# Designing a nanobody against a bacterial STAS/SEC14 domain-containing protein

The target is a STAS/SEC14 domain-containing protein from bacteria.

Target sequence: MKLFENEYVTLSIDENIPCLEWIGKKYMPSEAFKESEEKSLELYLKYKDRHPGMQWFIDASEVGPVSLQDTEWVIENILPQFAAAGLIKEAFVMPTRAIGKITVDNYRSDAGETIEIELFDTTEAAKDWLKS

Starting nanobody, numbered sequentially rather than by an antibody scheme: QVQLVESGGGLVQAGGSLRLSCAASRSGVILLVVGWYRQAPGKQRELVADILYDGSTNYADSVKGRFTIARDNAKNTAYLQMNSLKPEDTAVYYCNAEMRLLWFTELWGQGTQVTVSS

The predicted pose of the binder on its target:
Amino acid sequence: MKLFENEYVTLSIDENIPCLEWIGKKYMPSEAFKESEEKSLELYLKYKDRHPGMQWFIDASEVGPVSLQDTEWVIENILPQFAAAGLIKEAFVMPTRAIGKITVDNYRSDAGETIEIELFDTTEAAKDWLKS
Amino acid sequence: QVQLVESGGGLVQAGGSLRLSCAASRSGVILLVVGWYRQAPGKQRELVADILYDGSTNYADSVKGRFTIARDNAKNTAYLQMNSLKPEDTAVYYCNAEMRLLWFTELWGQGTQVTVSS
Repeated sequence: MKLFENEYVTLSIDENIPCLEWIGKKYMPSEAFKESEEKSLELYLKYKDRHPGMQWFIDASEVGPVSLQDTEWVIENILPQFAAAGLIKEAFVMPTRAIGKITVDNYRSDAGETIEIELFDTTEAAKDWLKS
Repeated sequence: QVQLVESGGGLVQAGGSLRLSCAASRSGVILLVVGWYRQAPGKQRELVADILYDGSTNYADSVKGRFTIARDNAKNTAYLQMNSLKPEDTAVYYCNAEMRLLWFTELWGQGTQVTVSS
């Protein structure tokens, strides 16, 4: 179910997982990236009760690098709100066939809430993990 | 702020060896792809070697058999062992990494000079 689309990103829900889908189309300037993150949070909050257990799927394979400043901004301003809203899993897809599943350090909020964050080389592997 | 810190350059005689290091300046980051590039005066920057997170490597033809790239994921560090150095290897060597703190980013180091005298 497609919810939002602009030049840079498509946001949708895969009801079978369930997950919010963030599909990047190309490199994003900082403002566009931050807006995509804010829109993702808005849509997660709006739809999470209709889709119990909704997680977050991110296809970053076409986006290219995001600045460290923007990454820190997400950690400080976006992830705490996802964690408070009940997100517990976030799966990223990268375009390298040599990665497989990479376990990264989990996000932990000041209140002790955690989000498990994992990297995958295919959408199929990422969504299989989100279902589990 | 995260930085890539390069070390190990210097002056060496032809036939000698140097080992370059490239390290991320903070814990909690993951180096996904690390590459070494070099730029000689008046030339374009060229890939020398890269290494993926799983240890897969790629080398420029001009350095195959002489250079070895390796990584230590626990230290967020990659190494370029340069053996049998030739004057043609003289360049500024740059580390480039695709890395992750949460999202993916790319950084370049400031470069380290390698000079090979005959």

All structures and binding outcomes here are computed predictions, and none is measured in an experiment.

## Trial 1: L to I at position 52

Benchmarked against the starting design, the variant with L to I at position 52, in CDR2, ranks about equally for predicted binding. The substitution moves a branch in the side chain but keeps its size and hydrophobicity. Neither version has a reliable placement on the target, so there are no contacts to compare. The starting design stays.

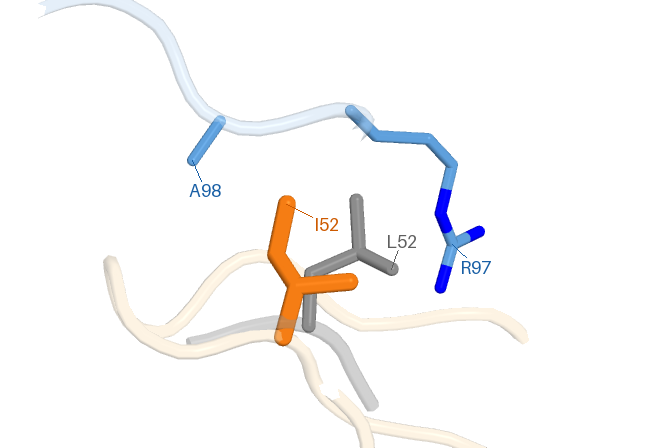
L to I at position 52, with the old side chain in gray, the new one in orange and target R97 and A98 in blue. Each close-up shows one of several predicted models, with close polar atoms joined by dashes; a bond that most other predictions lack is treated as absent in the text.

## Trial 2: Positions 54, 102 and 103

Applied together, D to W at position 54 in CDR2, plus L to I at position 102 and W to F at position 103 in CDR3, are predicted to be detrimental to binding. CDR2 trades a charge for a bulky ring, while CDR3 gets a rebranched aliphatic side chain and a smaller aromatic one. The pose remains uncertain, so contacts cannot explain the decline. None of the three is kept.

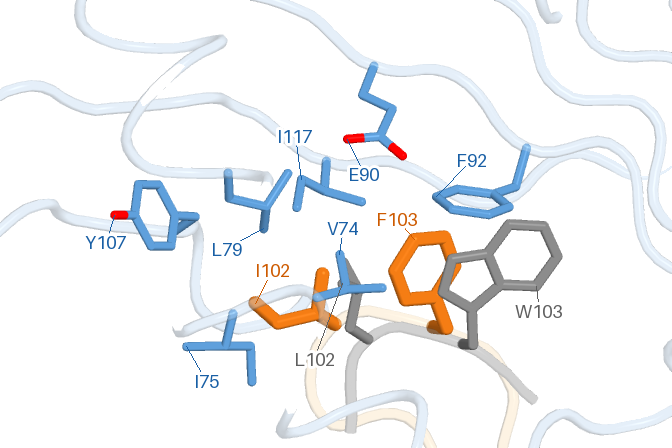
W to F at position 103 and L to I at position 102, with target V74, I75, L79, E90 and F92.

## Trial 3: L to N at position 52

With L to N at position 52, the predicted strength of binding grows. The nanobody now has a credible pose, in which its N52 hydrogen bonds to the backbone of target R97 and I99 and rests against target A98 and I99.

An amide can pair with exposed backbone groups, which the side chains of L and I cannot do. That plausibly explains why N helps where I makes little difference. This becomes the best design so far.

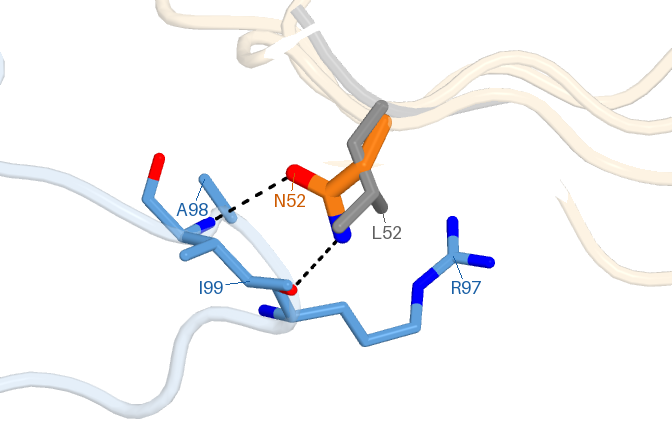
L to N at position 52, with the old binder laid onto the new pose beside target R97, A98 and I99.

## Trial 4: Positions 54 and 102

Next come D to Y at position 54 and L to E at position 102: predicted binding worsens. In the best design so far, binder D54 touches target I99, and binder L102 sits among target V74, L79, F92 and I117. The variant has no dependable pose.

Burying a carboxylate among those hydrophobic residues would probably be costly, although the new ring at position 54 may also contribute. Both substitutions are dropped.

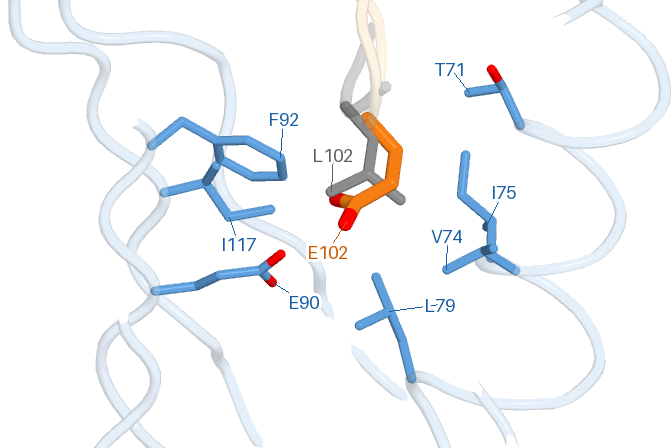
L to E at position 102, with target V74, L79, E90, F92 and I117.

## Trial 5: L to G at position 102

Compared with the best design so far, the variant with L to G at position 102 ranks higher for predicted binding. Binder L102 packs against target V74, L79, F92 and I117, whereas G102 only grazes target T71, V74 and I75.

Elsewhere, binder R100 gains a salt bridge to target E90 and contact with target L119, and binder W103 reaches target E37. Binder Q1 loses its backbone hydrogen bond to target E72, and binder L32 leaves target A98 and I102. A reasonable reading is that a small, flexible glycine lets its CDR3 neighbours settle better, outweighing the lost contacts. G102 is carried forward.

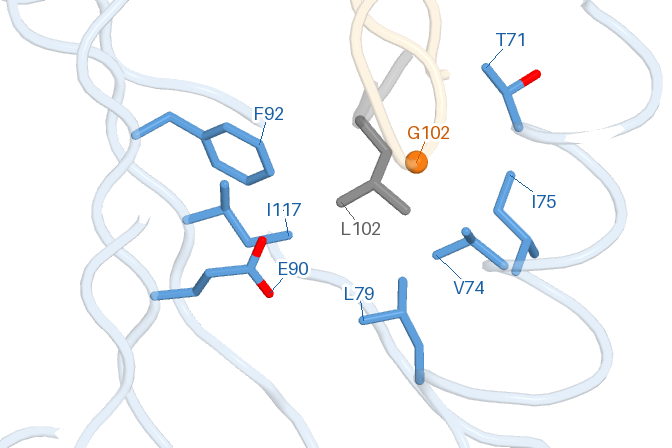
L to G at position 102, with target T71, V74, I75, L79, F92 and I117.

## Trial 6: Positions 50, 104 and 105

In this binder, D to M at position 50, F to L at position 104 and T to S at position 105 are together predicted to be severely detrimental. Beforehand, binder D50 in CDR2 forms a salt bridge with target R97. In CDR3, F104 lies against target P65, M94 and P95, while T105 hydrogen bonds to the backbone of target V66 and L68 and touches target T71.

With a charge, an aromatic ring and a methyl group removed at once, the nanobody can no longer be placed with confidence. The damage cannot be assigned to one substitution, and all are discarded.

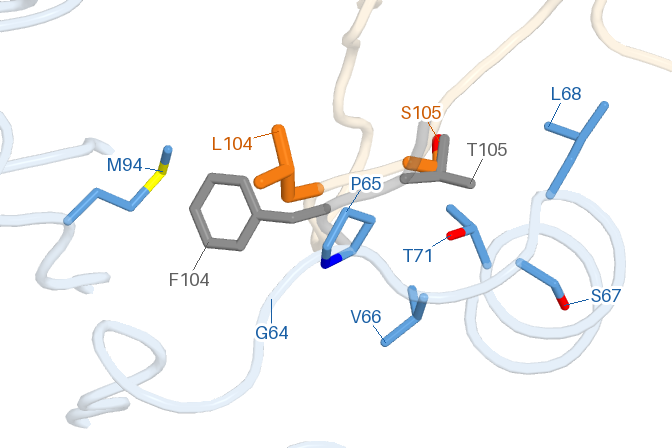
F to L at position 104 and T to S at position 105, with target P65, V66, L68, T71 and M94.

## Trial 7: F to W at position 104

For the variant with F to W at position 104, modelled binding strengthens. Binder W104 keeps the contacts with target P65, M94 and P95 and the backbone-to-backbone hydrogen bond with target V66. It also reaches target A60, G64 and F92, and binder R100 picks up target V104.

The larger indole seems to fill this mostly nonpolar site more completely without disturbing the backbone pairing. W104 joins the best design so far.

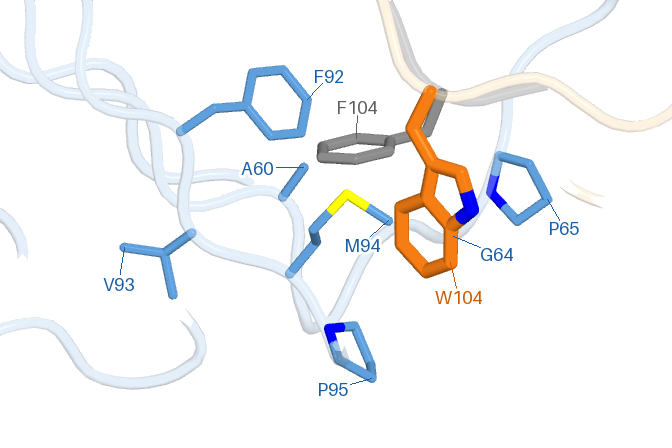
F to W at position 104, with target A60, G64, P65, F92, M94 and P95.

## Trial 8: T to V at position 105

Here the substitution is T to V at position 105: computed binding worsens. Valine has nearly the shape of threonine, with a methyl in place of the hydroxyl. Binder V105 touches target V66 and T71, but the hydrogen bonds to the backbone of target V66 and L68 disappear. Binder W103 also loses target E37, and binder W104 loses target A60.

So close a match in shape suggests that the hydroxyl matters, perhaps by holding this part of the loop in position. T105 stays.

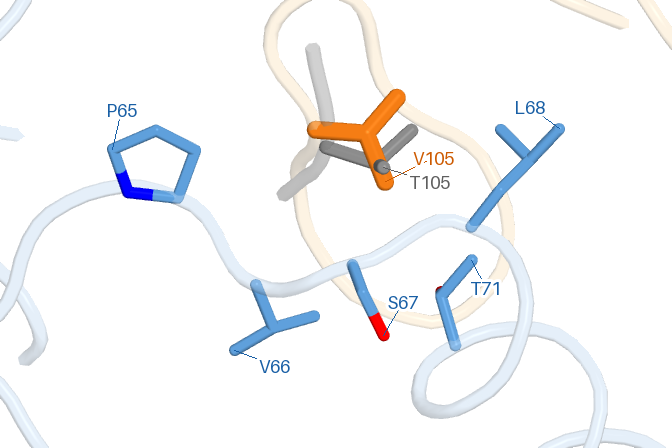
T to V at position 105, with target P65, V66, S67, L68 and T71.

## Trial 9: Positions 53, 104 and 107

Benchmarked against the best design so far, the variant with Y to H at position 53, W to Y at position 104 and L to Y at position 107 ranks lower for predicted binding. In CDR2, Y53 leans on target A98 and I102, while H53 makes no lasting contact. Binder Y104 keeps most of the tryptophan's partners but misses target A60. CDR3 position 107 touches target L68 with either side chain.

Binder D50 gains a salt bridge to target R97, but binder N52 loses its packing there and binder R100 leaves target V104. The smaller rings at positions 53 and 104 are plausible causes, though neither is tested alone. Nothing is kept.

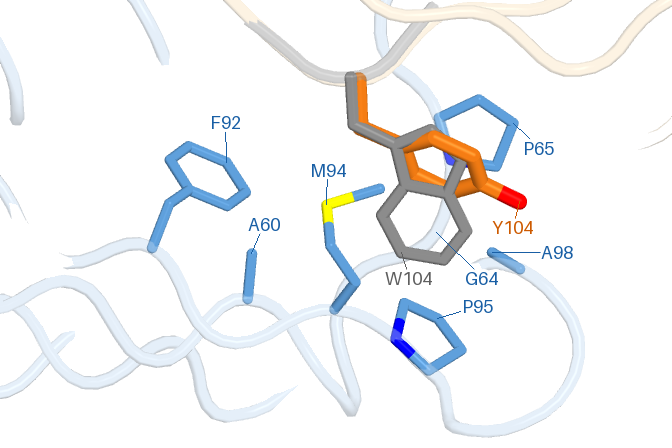
W to Y at position 104, with target A60, G64, P65, F92, M94 and P95.

## Trial 10: Positions 28 and 105

Applied to this binder, G to V at position 28 and T to I at position 105 are predicted to be highly detrimental. In CDR1, V28 turns a glancing contact with target D105 into packing. Binder I105 touches target V66, L68 and T71 but loses threonine's hydrogen bonds to the target backbone. Contacts from binder L32 to target M94 and binder W104 to target A60 also go.

This again fits a need for the hydroxyl, although the larger penalty could reflect isoleucine's bulk or the loss of glycine in CDR1. Neither substitution is retained.

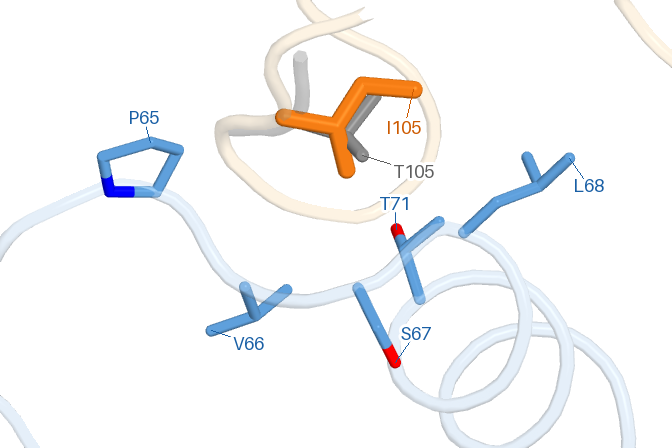
T to I at position 105, with target P65, V66, S67, L68 and T71.

## Trial 11: W to Y at position 103

With W to Y at position 103, the predicted strength of binding shrinks sharply. Binder W103 nestles among target W22, F33, E37, I58, V66, T71 and F92, and its backbone hydrogen bonds to target T71. With Y103, no trustworthy pose remains.

Aromatic character alone is apparently insufficient here. Tyrosine may fill the pocket poorly or leave its hydroxyl without a partner, but that is speculation without a pose. W103 stays.

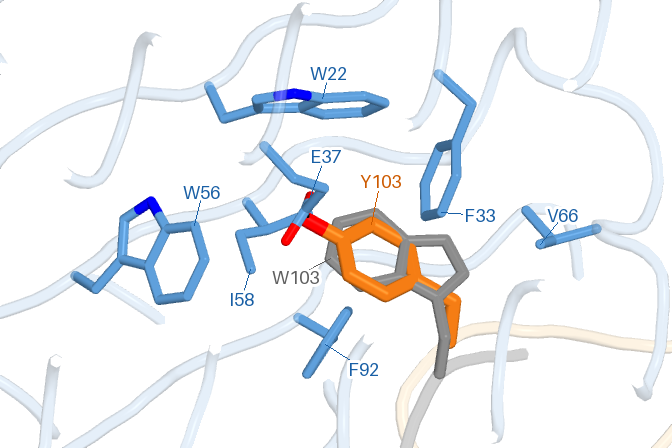
W to Y at position 103, with target W22, F33, E37, W56, I58, V66 and F92.

## Trial 12: G to P at position 102

This trial concerns G to P at position 102: predicted binding becomes far worse. Binder G102 only brushes target T71, V74, I75 and L79, while P102 sits against I75 and L79. However, binder R100 loses its salt bridge to target E90, and binder W104 loses target F92.

Proline restricts the backbone and, like leucine, takes up room that the loop may need to seat its other residues. More packing at one position can come at its neighbours' expense. G102 stays.

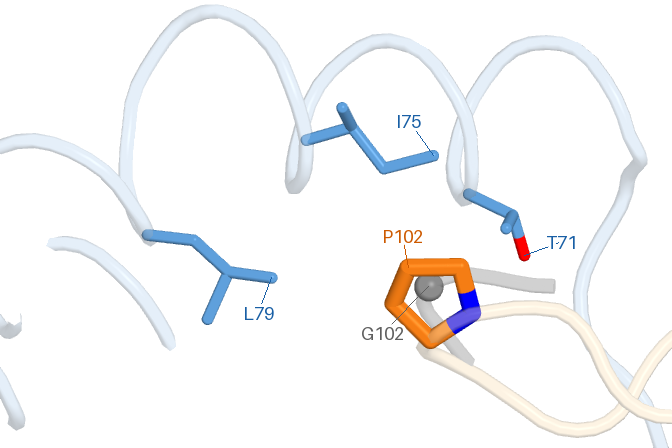
G to P at position 102, with target T71, I75 and L79.

## Trial 13: Positions 28 and 101

Set against the best design so far, the variant with G to D at position 28 and L to Y at position 101 ranks higher for predicted binding. Binder D28 has no persistent contact, where glycine skims target D105. In CDR3, Y101 keeps leucine's contact with target I75 and adds target L68, though the backbone hydrogen bond to target T71 goes.

Binder D50 gains a salt bridge to target R97, while packing from binder N52 to that arginine and from binder R100 to target V104 is lost. The broader tyrosine may cover the target helix better, but an indirect effect of binder D28 cannot be excluded. Both are carried forward.

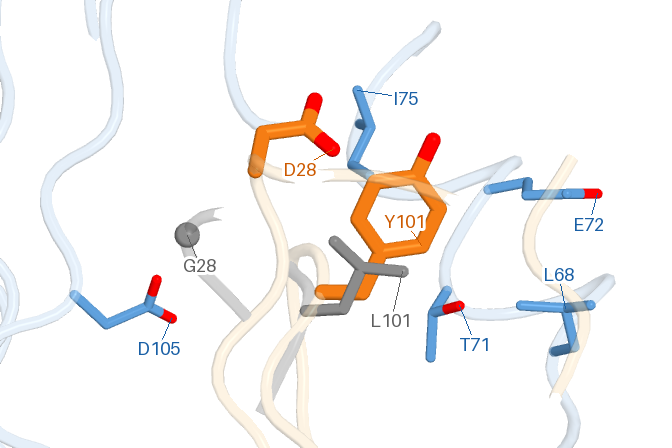
L to Y at position 101 and G to D at position 28, with target L68, T71, E72, I75 and D105.

## Trial 14: Positions 54, 100 and 103

Together, D to G at position 54, R to F at position 100 and W to R at position 103 are predicted to benefit binding. Binder D54 has no stable contact at this stage, whereas G54 forms a backbone-to-backbone hydrogen bond with target I99. Binder F100 gives up arginine's salt bridges to target E90 and D105 and lies against target F92, Y107, I117 and L119.

Binder R103 retains tryptophan's contacts with target F33 and F92, trades others for target W56 and V74, and forms salt bridges with target E37 and E90. Arginine plausibly suits this pocket because its long stem meets the hydrophobic wall while its charged tip reaches the acids, a pairing tyrosine cannot offer.

Elsewhere, binder I30 gains target Y107, binder N52 hydrogen bonds to the backbone of target T96, and binder D28 comes near the like-charged target D110. Binder L32, D50 and W104 lose their links to target M94, R97 and F92, respectively. No single substitution can take the credit, and all three are kept.

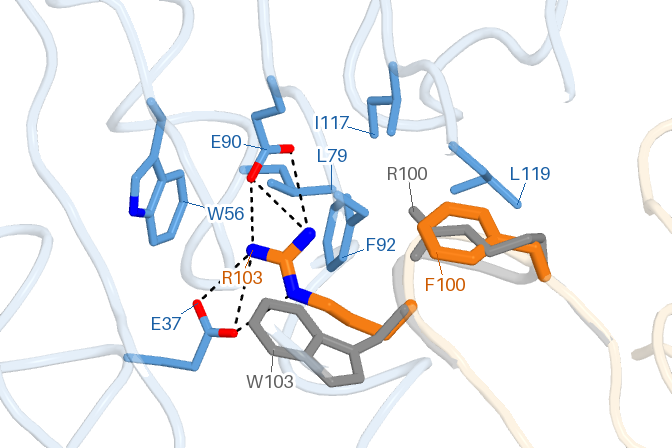
W to R at position 103 and R to F at position 100, with target E37, W56, E90, F92, I117 and L119.

## Trial 15: R to N at position 26

For R to N at position 26, in CDR1, predicted binding persists at about the same strength. Binder R26 forms a salt bridge with target D110, and N26 has no steady partner. That bridge seems to contribute little, perhaps because water competes for both charges. The substitution is not adopted.

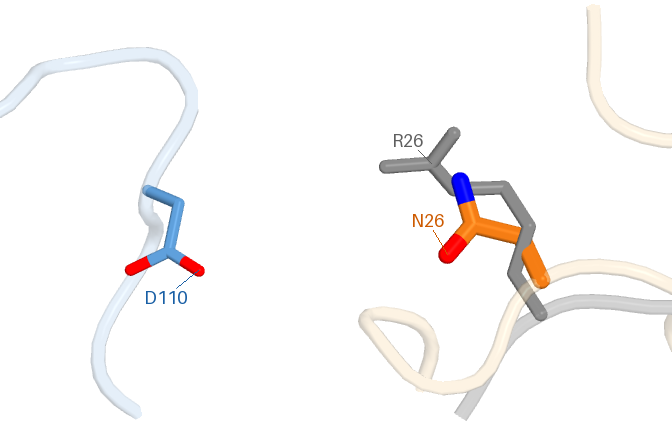
R to N at position 26, with target D110.

## The final design

The overall best design comes from trial 14. It carries D28, N52, G54, F100, Y101, G102, R103 and W104, ranks far above the start for predicted binding, and has a confidently modelled interface.

Final sequence: QVQLVESGGGLVQAGGSLRLSCAASRSDVILLVVGWYRQAPGKQRELVADINYGGSTNYADSVKGRFTIARDNAKNTAYLQMNSLKPEDTAVYYCNAEMFYGRWTELWGQGTQVTVSS

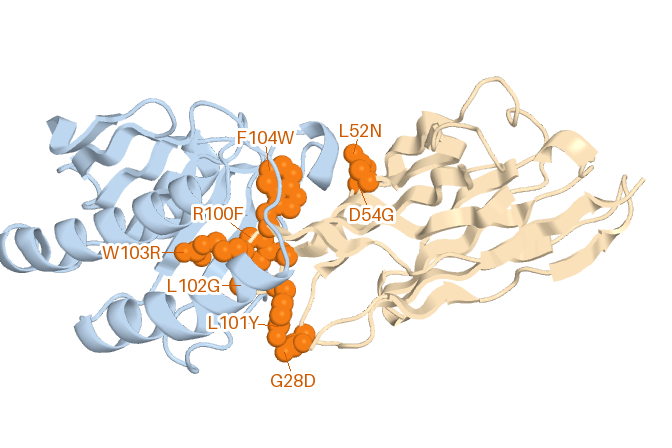
The whole final complex, with the target in pale blue, the binder in pale orange and side chains that differ from the start as orange spheres.

## What this target wants from a binder

The predictions favor an interface carried mainly by CDR3. Single substitutions support a glycine at binder position 102, a large indole at 104 against target P65, M94 and P95, and a threonine hydroxyl at 105, whose hydrogen bond in the final model goes to target T71. The backbones of binder W104 and E106 pair with target V66.

With evidence only from combined substitutions, they also favor F100 against the hydrophobic patch around target F92, Y101 across target L68 and I75, and R103 reaching target E37 and E90.

CDR2 provides a second anchor along the backbone of target residues 96 to 99. A small polar amide at binder position 52 has the clearest support, with binder Y53 and G54 adding backbone hydrogen bonds.

The predictions argue against leucine or proline at binder position 102, tyrosine at 103, and purely hydrophobic side chains at 52 or 105. They favor leaving CDR3 room to settle and giving the target's exposed backbone polar partners.